# Refining a minibinder against an Enterococcus NAD(P)/FAD-dependent oxidoreductase

Target sequence, possibly one domain of the enzyme: RGTDADRLKSFLEEKNPQHVVILGAGVMGLELAENFKHRGLDVTLIDQLPQVAFPYDPEIADLVYDKLLKEGLAVHLETRVTEIRDKGREIVLSDGSVLSADMLIFAVGVSPNNEVV

Starting binder, 77 residues: SNPPPGYQEFHLVIGIIDPDFPQDLLKLIQAINNGASKEEIERLFEKLEKEVEKYPPEYAEMIRESLERMRKVVRSQ

Backbone model:
């Protein structure tokens, strides 16, 4: 997991990204976000859930959320990605806004047969 | 506070190399989570597996491993 970020280092250096958007603010997405932030990139996390670090308890997730904001990460909760354009550089959100990114990371959960309510 | 049954986290790093892969990956994730047919989900997996060939070999292999883990979760249900 930290090894995955290291393996991608040489690829990312060729592209020289400045802003990484991570779809998913679960434990894996947070680990990647911290690694990229420590490397000096701007990081945005997006998750449709009302909390980061699912499935941790909400009180613990709130502490994590506050830490992310203090560290300068952008975090969009209760927000869904509806469309991805321009080779991953335009991320359309459920509120109609558009983020730009140099790199897109999917750190998402899947739950087959899960009904959306 | 437990995750739903069958919940699994996956990560894939998507660069700016292939114009179609990020959107098709989003479609696959949405299809899985919205309960699309197994045939449609498999079609999306196959499409992504072709698209991954455009990536550098080491990176493509990381993507294939993540896609295969995701496919196993879908098939086990």
């Amino acid at each position: 997991r930290g090894t995955d970020a290291d393996r991608l280092k040489s690829f990312l250096e060729e592209k020289n990204p400045q802003h990484v958007v991570i779809l998913g603010a679960g434990v894996m997405g947070l680990e990647l976000a911290e690694n990229f932030k420590h490397r000096g990139l701007d990081v945005t996390l997006i998750d449709q859930l009302p909390q980061v670090a699912f499935p941790y308890d909400p009180e613990i997730a709130d502490l994590v959320y506050d830490k992310l904001l203090k560290e300068g990460l952008a975090v969009h909760l209760e927000t869904r990605v509806t469309e991805i354009r321009d080779k991953g550089r335009e991320i359309v959100l459920s509120d109609g806004s558009v983020l730009s990114a140099d790199m897109l990371i999917f750190a998402v959960g899947v739950s087959p047969n899960n009904e959306v309510v | 506070s437990n995750p739903p049954p069958g919940y699994q986290e996956f990560h894939l790093v998507i660069g700016i190399i292939d114009p179609d892969f990020p959107q098709d990956l989003l479609k696959l994730i949405q299809a899985i989570n919205n309960g699309a047919s197994k045939e449609e989900i498999e079609r999306l997996f196959e499409k992504l597996e072709k698209e991954v060939e455009k990536y550098p070999p080491e990176y493509a292999e990381m993507i294939r491993e993540s896609l295969e883990r995701m496919r196993k979760v879908v098939r086990s249900q």

The site centers on the target strand around L104 to V110, which pairs backbone to backbone with binder residues 8 to 14. On one side lie the target helices bearing D4, R7, F11, M28 and L32. On the other, the binder's first helix covers target V81, I84 and F106. The binder's N-terminal loop reaches target F54 and P55.

All structures and binding changes here are computed, and none is confirmed by experiment. Each design is compared with the baseline, the best sequence up to that point.

## Design 1: N33->Q

For binding to the target, N33->Q is predicted to be neutral. Binder N33, in the first helix, hydrogen bonds to the backbone of target G109 and S111, whereas the longer glutamine only grazes target Q48 and G109. Those bonds may be worth little, or a new one from binder E9 to target V27 may compensate. The baseline is unchanged.

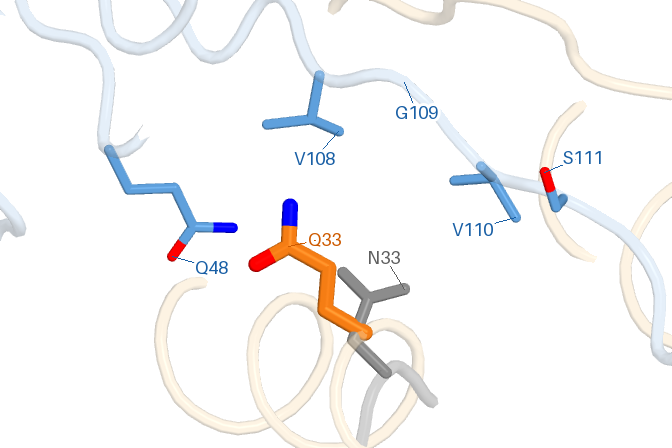
N33->Q near target Q48, G109 and S111, with the old side chain gray, the new one orange and target residues blue. Each close-up shows one of several predicted models, with close polar atoms joined by dashes; the text counts only contacts that most of the models share.

## Design 2: H11->V/I16->L

H11->V/I16->L seems to enhance predicted affinity greatly. On the binder strand, valine gives up histidine's hydrogen bond to target D4 but still rests against target M28, L32 and A107. A branched, nonpolar side chain plausibly suits both the strand and this greasy patch. In the following loop, leucine keeps isoleucine's contacts with target R89 and D102 and adds K87 and G88. Either substitution could be responsible, and both enter the baseline.

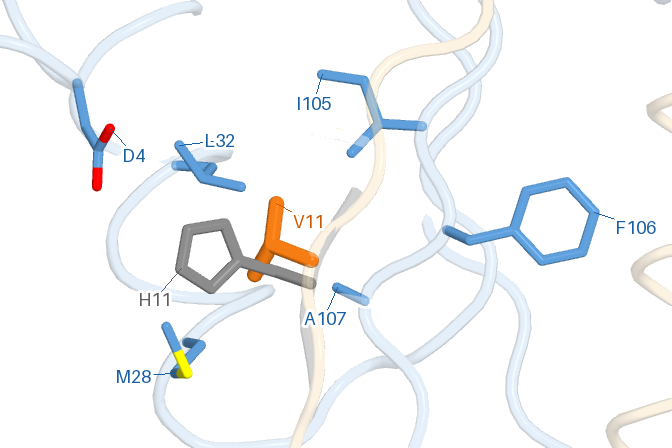
H11->V among target D4, M28, L32 and A107.

## Design 3: I14->V/I29->L

The I14->V/I29->L variant is expected to gain affinity for the target. At the end of the binder strand, valine preserves the backbone bond to target L104 and the packing against L104 and F106. In the first helix, I29 touches target V108, while leucine also reaches F106 and V116. This wider coverage and leucine's preference for helices may help, although neither substitution is tested alone. Both are carried forward.

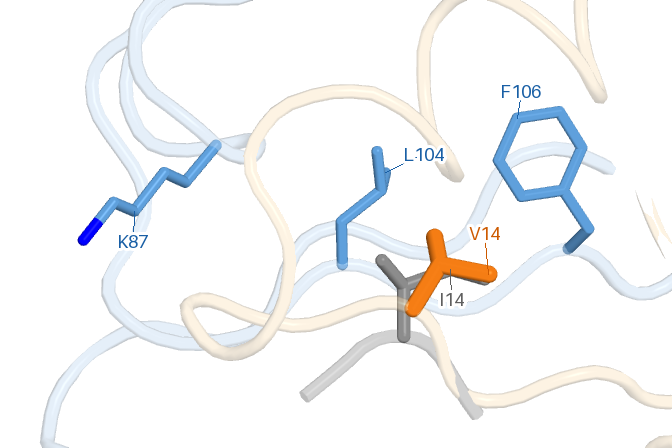
I14->V beside target K87, L104 and F106.

## Design 4: E9->L/E61->K

Variant E9->L/E61->K is predicted to be strongly affinity-lowering. Binder E9 hydrogen bonds from the strand to the backbone of target V27 and M28. Leucine cannot do this and merely brushes target A107 to G109. In the binder's third helix, E61 hardly meets target R7, and lysine finds no lasting partner. Position 9 is the likelier cause, but the pairing leaves that open. The baseline stands.

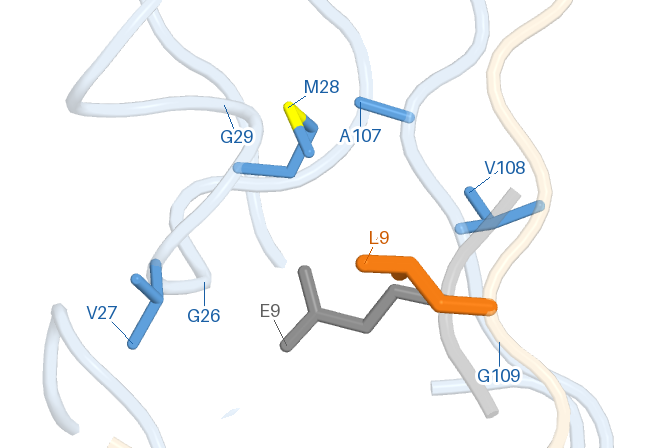
E9->L between target V27 and M28 and the A107 to G109 stretch.

## Design 5: Y59->E

With Y59->E, the modelled affinity of the binder for the target rises. Tyrosine, in the third helix, lies against target F11 and hydrogen bonds to its backbone and to target E14. Glutamate retains only the packing, and binder E65 now sits near the like-charged target D4. These contacts do not explain the gain. Target K15 is nearby and might favor an acid, but no salt bridge appears. E59 joins the baseline.

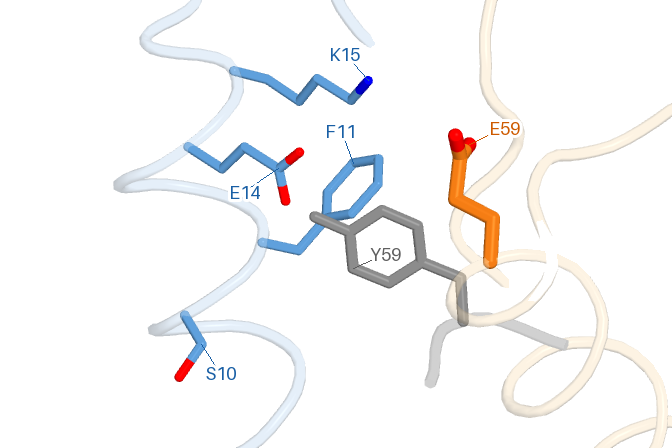
Y59->E next to target F11, E14 and K15.

## Design 6: V13->I

In the predictions, V13->I is neutral for binding. Both side chains project from the binder strand onto target F11 and I105. The extra methyl group apparently fits without finding a new partner, and the baseline keeps valine.

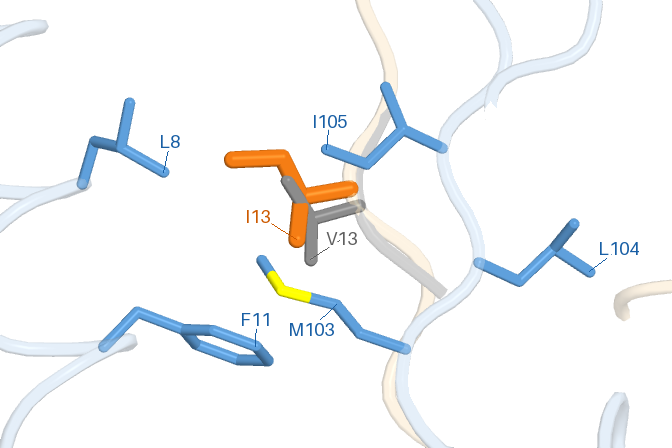
V13->I facing target L8, F11 and I105.

## Design 7: S1->W/E9->F

S1->W/E9->F seems to diminish computed affinity sharply. At the binder's N-terminus, tryptophan settles on target F54 and P55, but serine's backbone bond to target D57 disappears, as do the contacts of binder P3, P4 and Y7 with that target loop. Phenylalanine at position 9 touches target M28, A107 and V108 but cannot replace glutamate's hydrogen bonds. The aromatic packing appears not to repay these losses, and both are discarded.

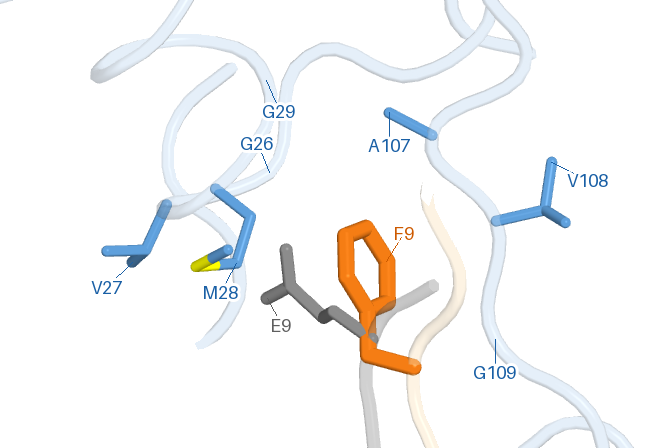
E9->F near target V27, M28, A107 and V108.

## Design 8: L16->I/L29->I

The L16->I/L29->I variant is expected to lose much of the baseline's affinity. Both positions return to their starting residues. In the binder loop, I16 keeps target G88 and R89 and trades D102 for M103, while in the helix I29 touches target F106 and V108 just as leucine does. Such small shifts hardly account for the drop. Isoleucine's branching next to the backbone may fit less well at one or both positions. The leucines stay.

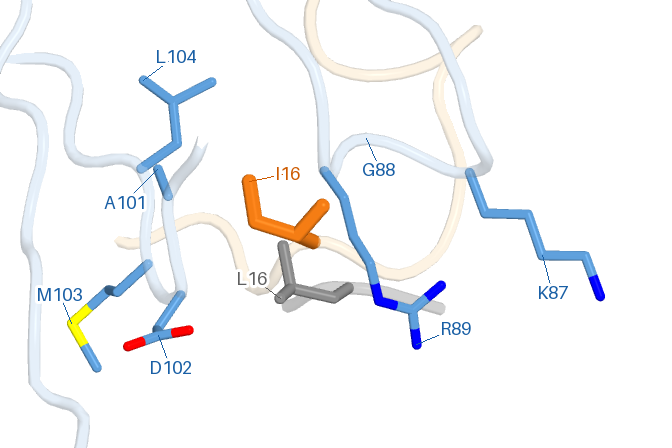
L16->I beside target G88, R89, D102 and M103.

## Design 9: V13->Y/Q23->V

Variant V13->Y/Q23->V is computed to be markedly affinity-lowering. Tyrosine leaves valine's place on target F11 and I105 for L8 and M103, suggesting that the ring is too large for it. In the binder's first helix, valine cannot reproduce the hydrogen bond from Q23 to the backbone of target I84. Either change could be costly, and neither is kept.

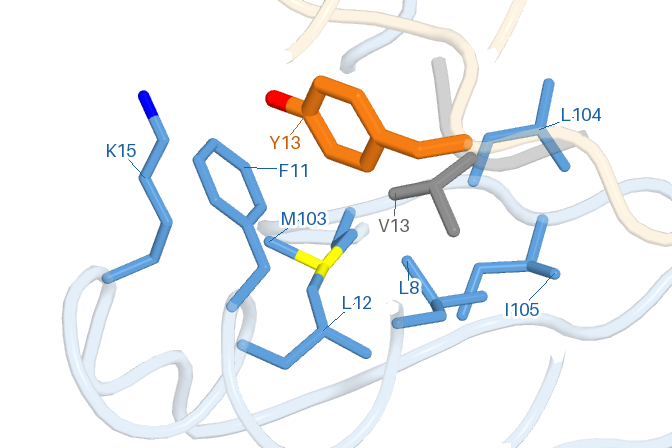
V13->Y among target L8, F11, M103 and I105.

## Design 10: E9->L

With E9->L alone, predicted affinity falls steeply. The hydrogen bonds to target V27 and M28 vanish, and leucine only skims target M28, V108 and G109. Binder P3 and Y7 also let go of target P55 and F54. This substitution therefore needs no partner to do harm. Glutamate probably caps exposed backbone NH groups at the start of the target helix, steadying the binder's N-terminal loop as well. The baseline retains E9.

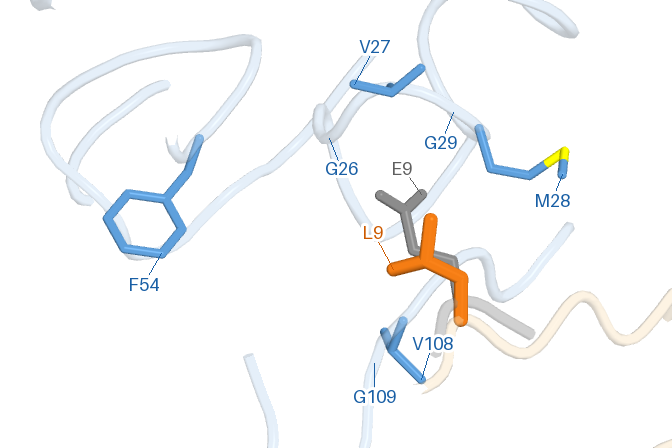
E9->L with target V27, M28, F54, V108 and G109.

## Design 11: L26->G/Q77->Y

For binding to the target, L26->G/Q77->Y is predicted to be highly detrimental. Binder L26 covers target V81 and I84. Glycine leaves them uncovered and probably loosens the first helix too. At the binder's C-terminus, tyrosine packs against target P112, which glutamine only grazes. The missing leucine is the more plausible cause, though it is not isolated. The baseline holds.

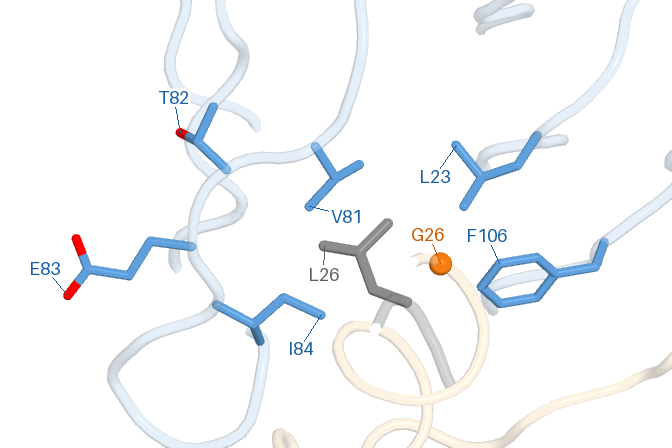
L26->G opposite target V81, I84 and F106.

## Design 12: E9->I/L16->M

E9->I/L16->M seems to cut modelled affinity substantially. Isoleucine touches target M28 without glutamate's hydrogen bonds, and the binder's N-terminal loop again loses contacts with target F54 and P55. Methionine adds target K87 and M103 to leucine's partners, but any benefit may be hidden by the loss of E9. Neither is adopted.

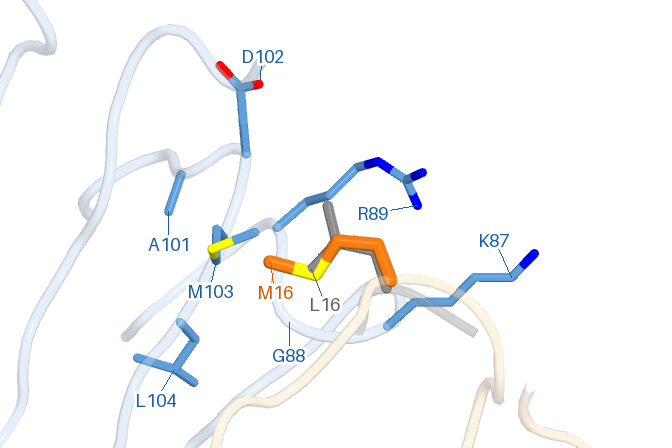
L16->M along target K87 to R89, D102 and M103.

## Design 13: L25->F

The L25->F variant is expected to keep the affinity of the baseline. From the binder's first helix, both leucine and phenylalanine lean on target F106. There seems to be room for a ring but no clear reward for it, so L25 remains.

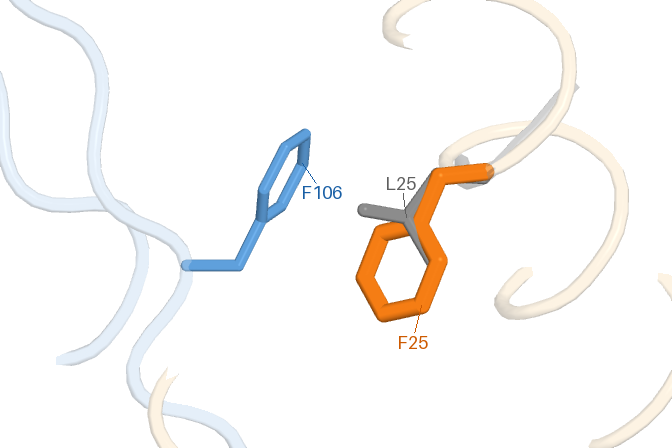
L25->F against target F106.

## Design 14: P22->F/E65->T

Variant P22->F/E65->T is modelled as severely affinity-lowering. Binder P22, early in the first helix, rests on target I84. Phenylalanine also reaches target V81 and F106, but binder Q23 loses its bond to target I84, perhaps because the ring displaces the helix. In the third helix, threonine removes the like charge near target D4 but reduces a salt bridge with target R7 to a hydrogen bond. The two effects cannot be separated, and the baseline stays.

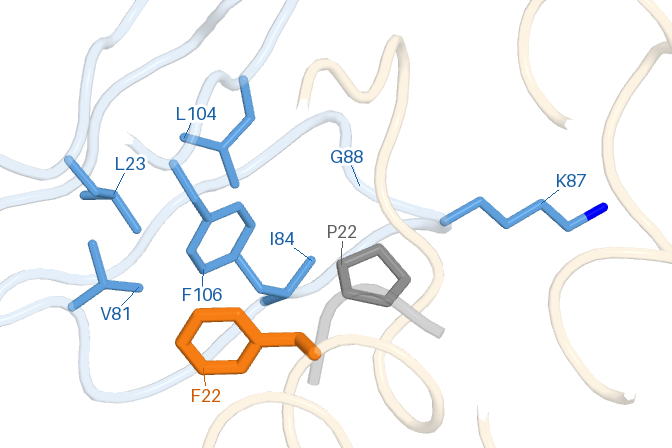
P22->F near target V81, I84 and F106.

## Design 15: V14->W/V73->M

With V14->W/V73->M, computed affinity drops a long way. Tryptophan keeps the strand's backbone bond to target L104 but loses valine's packing against target F106, so it may be too bulky here. Methionine, in the binder's third helix, touches target V110, S111 and P112 as valine does. The contacts point toward position 14 without proving it. Both valines are retained.

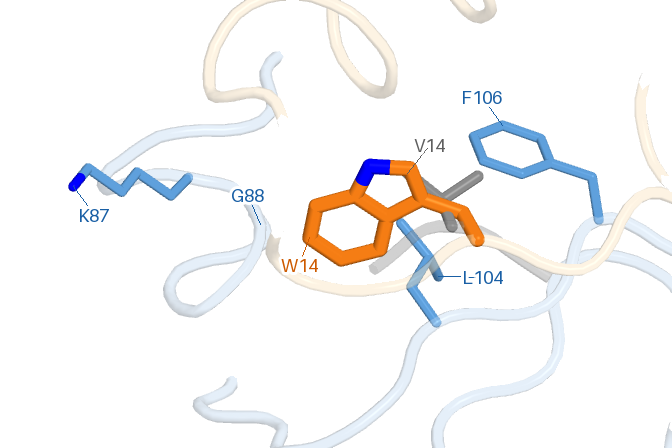
V14->W with target K87, G88, L104 and F106.

## Design 16: S1->N/L25->A

For binding, S1->N/L25->A is predicted to be detrimental. Asparagine exchanges serine's backbone bond to target D57 for a hydrogen bond to target Q51 and contact with target F54. Alanine still touches target F106 but offers less nonpolar surface than leucine or phenylalanine. Thinner packing or the rearranged terminus could explain the decline. The baseline is unchanged.

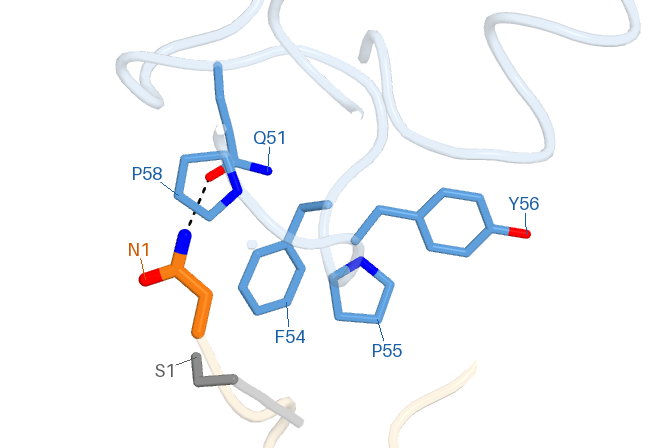
S1->N near target Q51, F54 and P55, with the old binder laid onto the new pose.

## Design 17: E9->L/V11->T

E9->L/V11->T seems to weaken predicted affinity considerably. Leucine again forfeits the bonds to target V27 and M28. Threonine has valine's shape, but it carries a hydroxyl into the nonpolar patch of target M28 and L32 and touches it only lightly. Since E9->L is very damaging alone, threonine's own cost is unknown. Neither is carried forward.

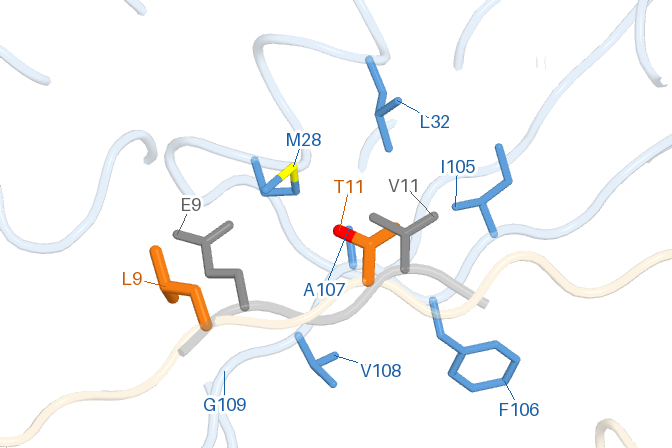
E9->L/V11->T near target M28, L32, V108 and G109.

## Design 18: V11->M/D18->G

The V11->M/D18->G variant is expected to lose a great deal of affinity. Methionine keeps valine's contact with target L32 but not M28, and may suit a strand less well. Binder D18 scarcely reaches target K87, and glycine has no stable contact. Its flexibility might unsettle the binder loop, where L16 slips off target G88. Either substitution may contribute, and both are dropped.

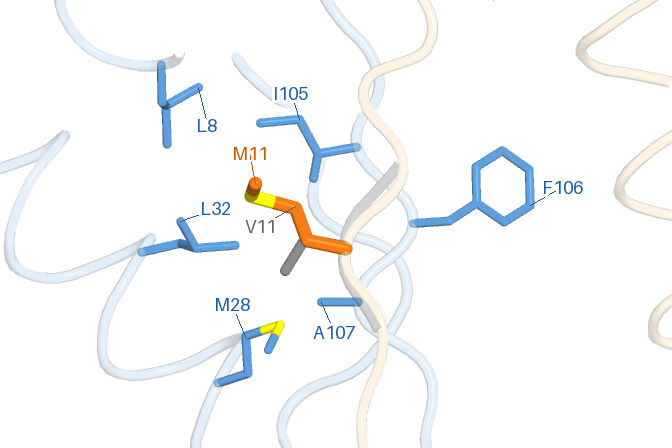
V11->M among target L8, M28, L32 and I105.

## The final binder

The best design carries H11->V/I14->V/I16->L/I29->L/Y59->E. It is predicted to bind far better than the starting sequence, and its interface is modelled with confidence.

Final sequence: SNPPPGYQEFVLVVGLIDPDFPQDLLKLLQAINNGASKEEIERLFEKLEKEVEKYPPEEAEMIRESLERMRKVVRSQ

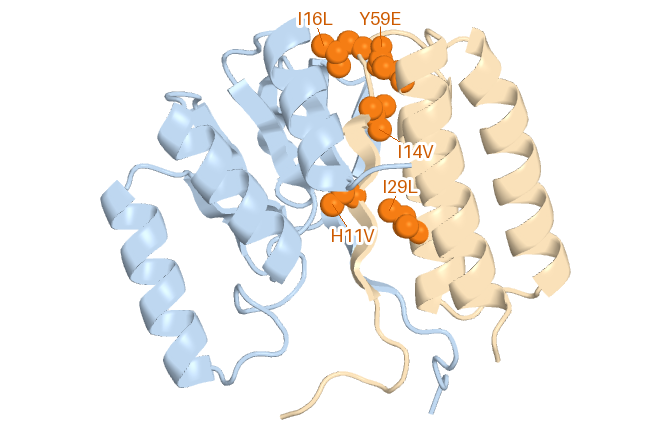
The final complex, with the target pale blue, the binder pale orange and the side chains that differ from the start as orange spheres.

## What this target wants

The predictions favor a binder strand whose residues 8, 10, 12 and 14 pair with the backbone of target V110, V108, F106 and L104. The clearest side-chain preference is glutamate at binder position 9, bonded to the backbone of target V27 and M28. Every design with a hydrophobic residue there fares much worse. Further along, compact nonpolar residues are favored: valine at 11 against target M28 and L32, valine or isoleucine at 13 against target F11 and I105, and valine at 14 against target F106.

Beyond the strand, the predictions favor leucine at binder 16 by target G88 and R89, and at 26 and 29 over target V81, I84, F106 and V108. Binder position 25 accepts leucine or phenylalanine, and glutamate outperforms tyrosine at 59 for reasons that remain unclear. The bonds from binder Q23 to target I84 and from binder E65 to target R7 look worth keeping.

Beyond preserving E9, the predictions argue against large rings at binder positions 13, 14 and 22, and against stripping side chains from 25 and 26. These warnings, like the preferences at 11, 14, 16, 23, 29 and 65, rest on paired substitutions and are correspondingly less certain.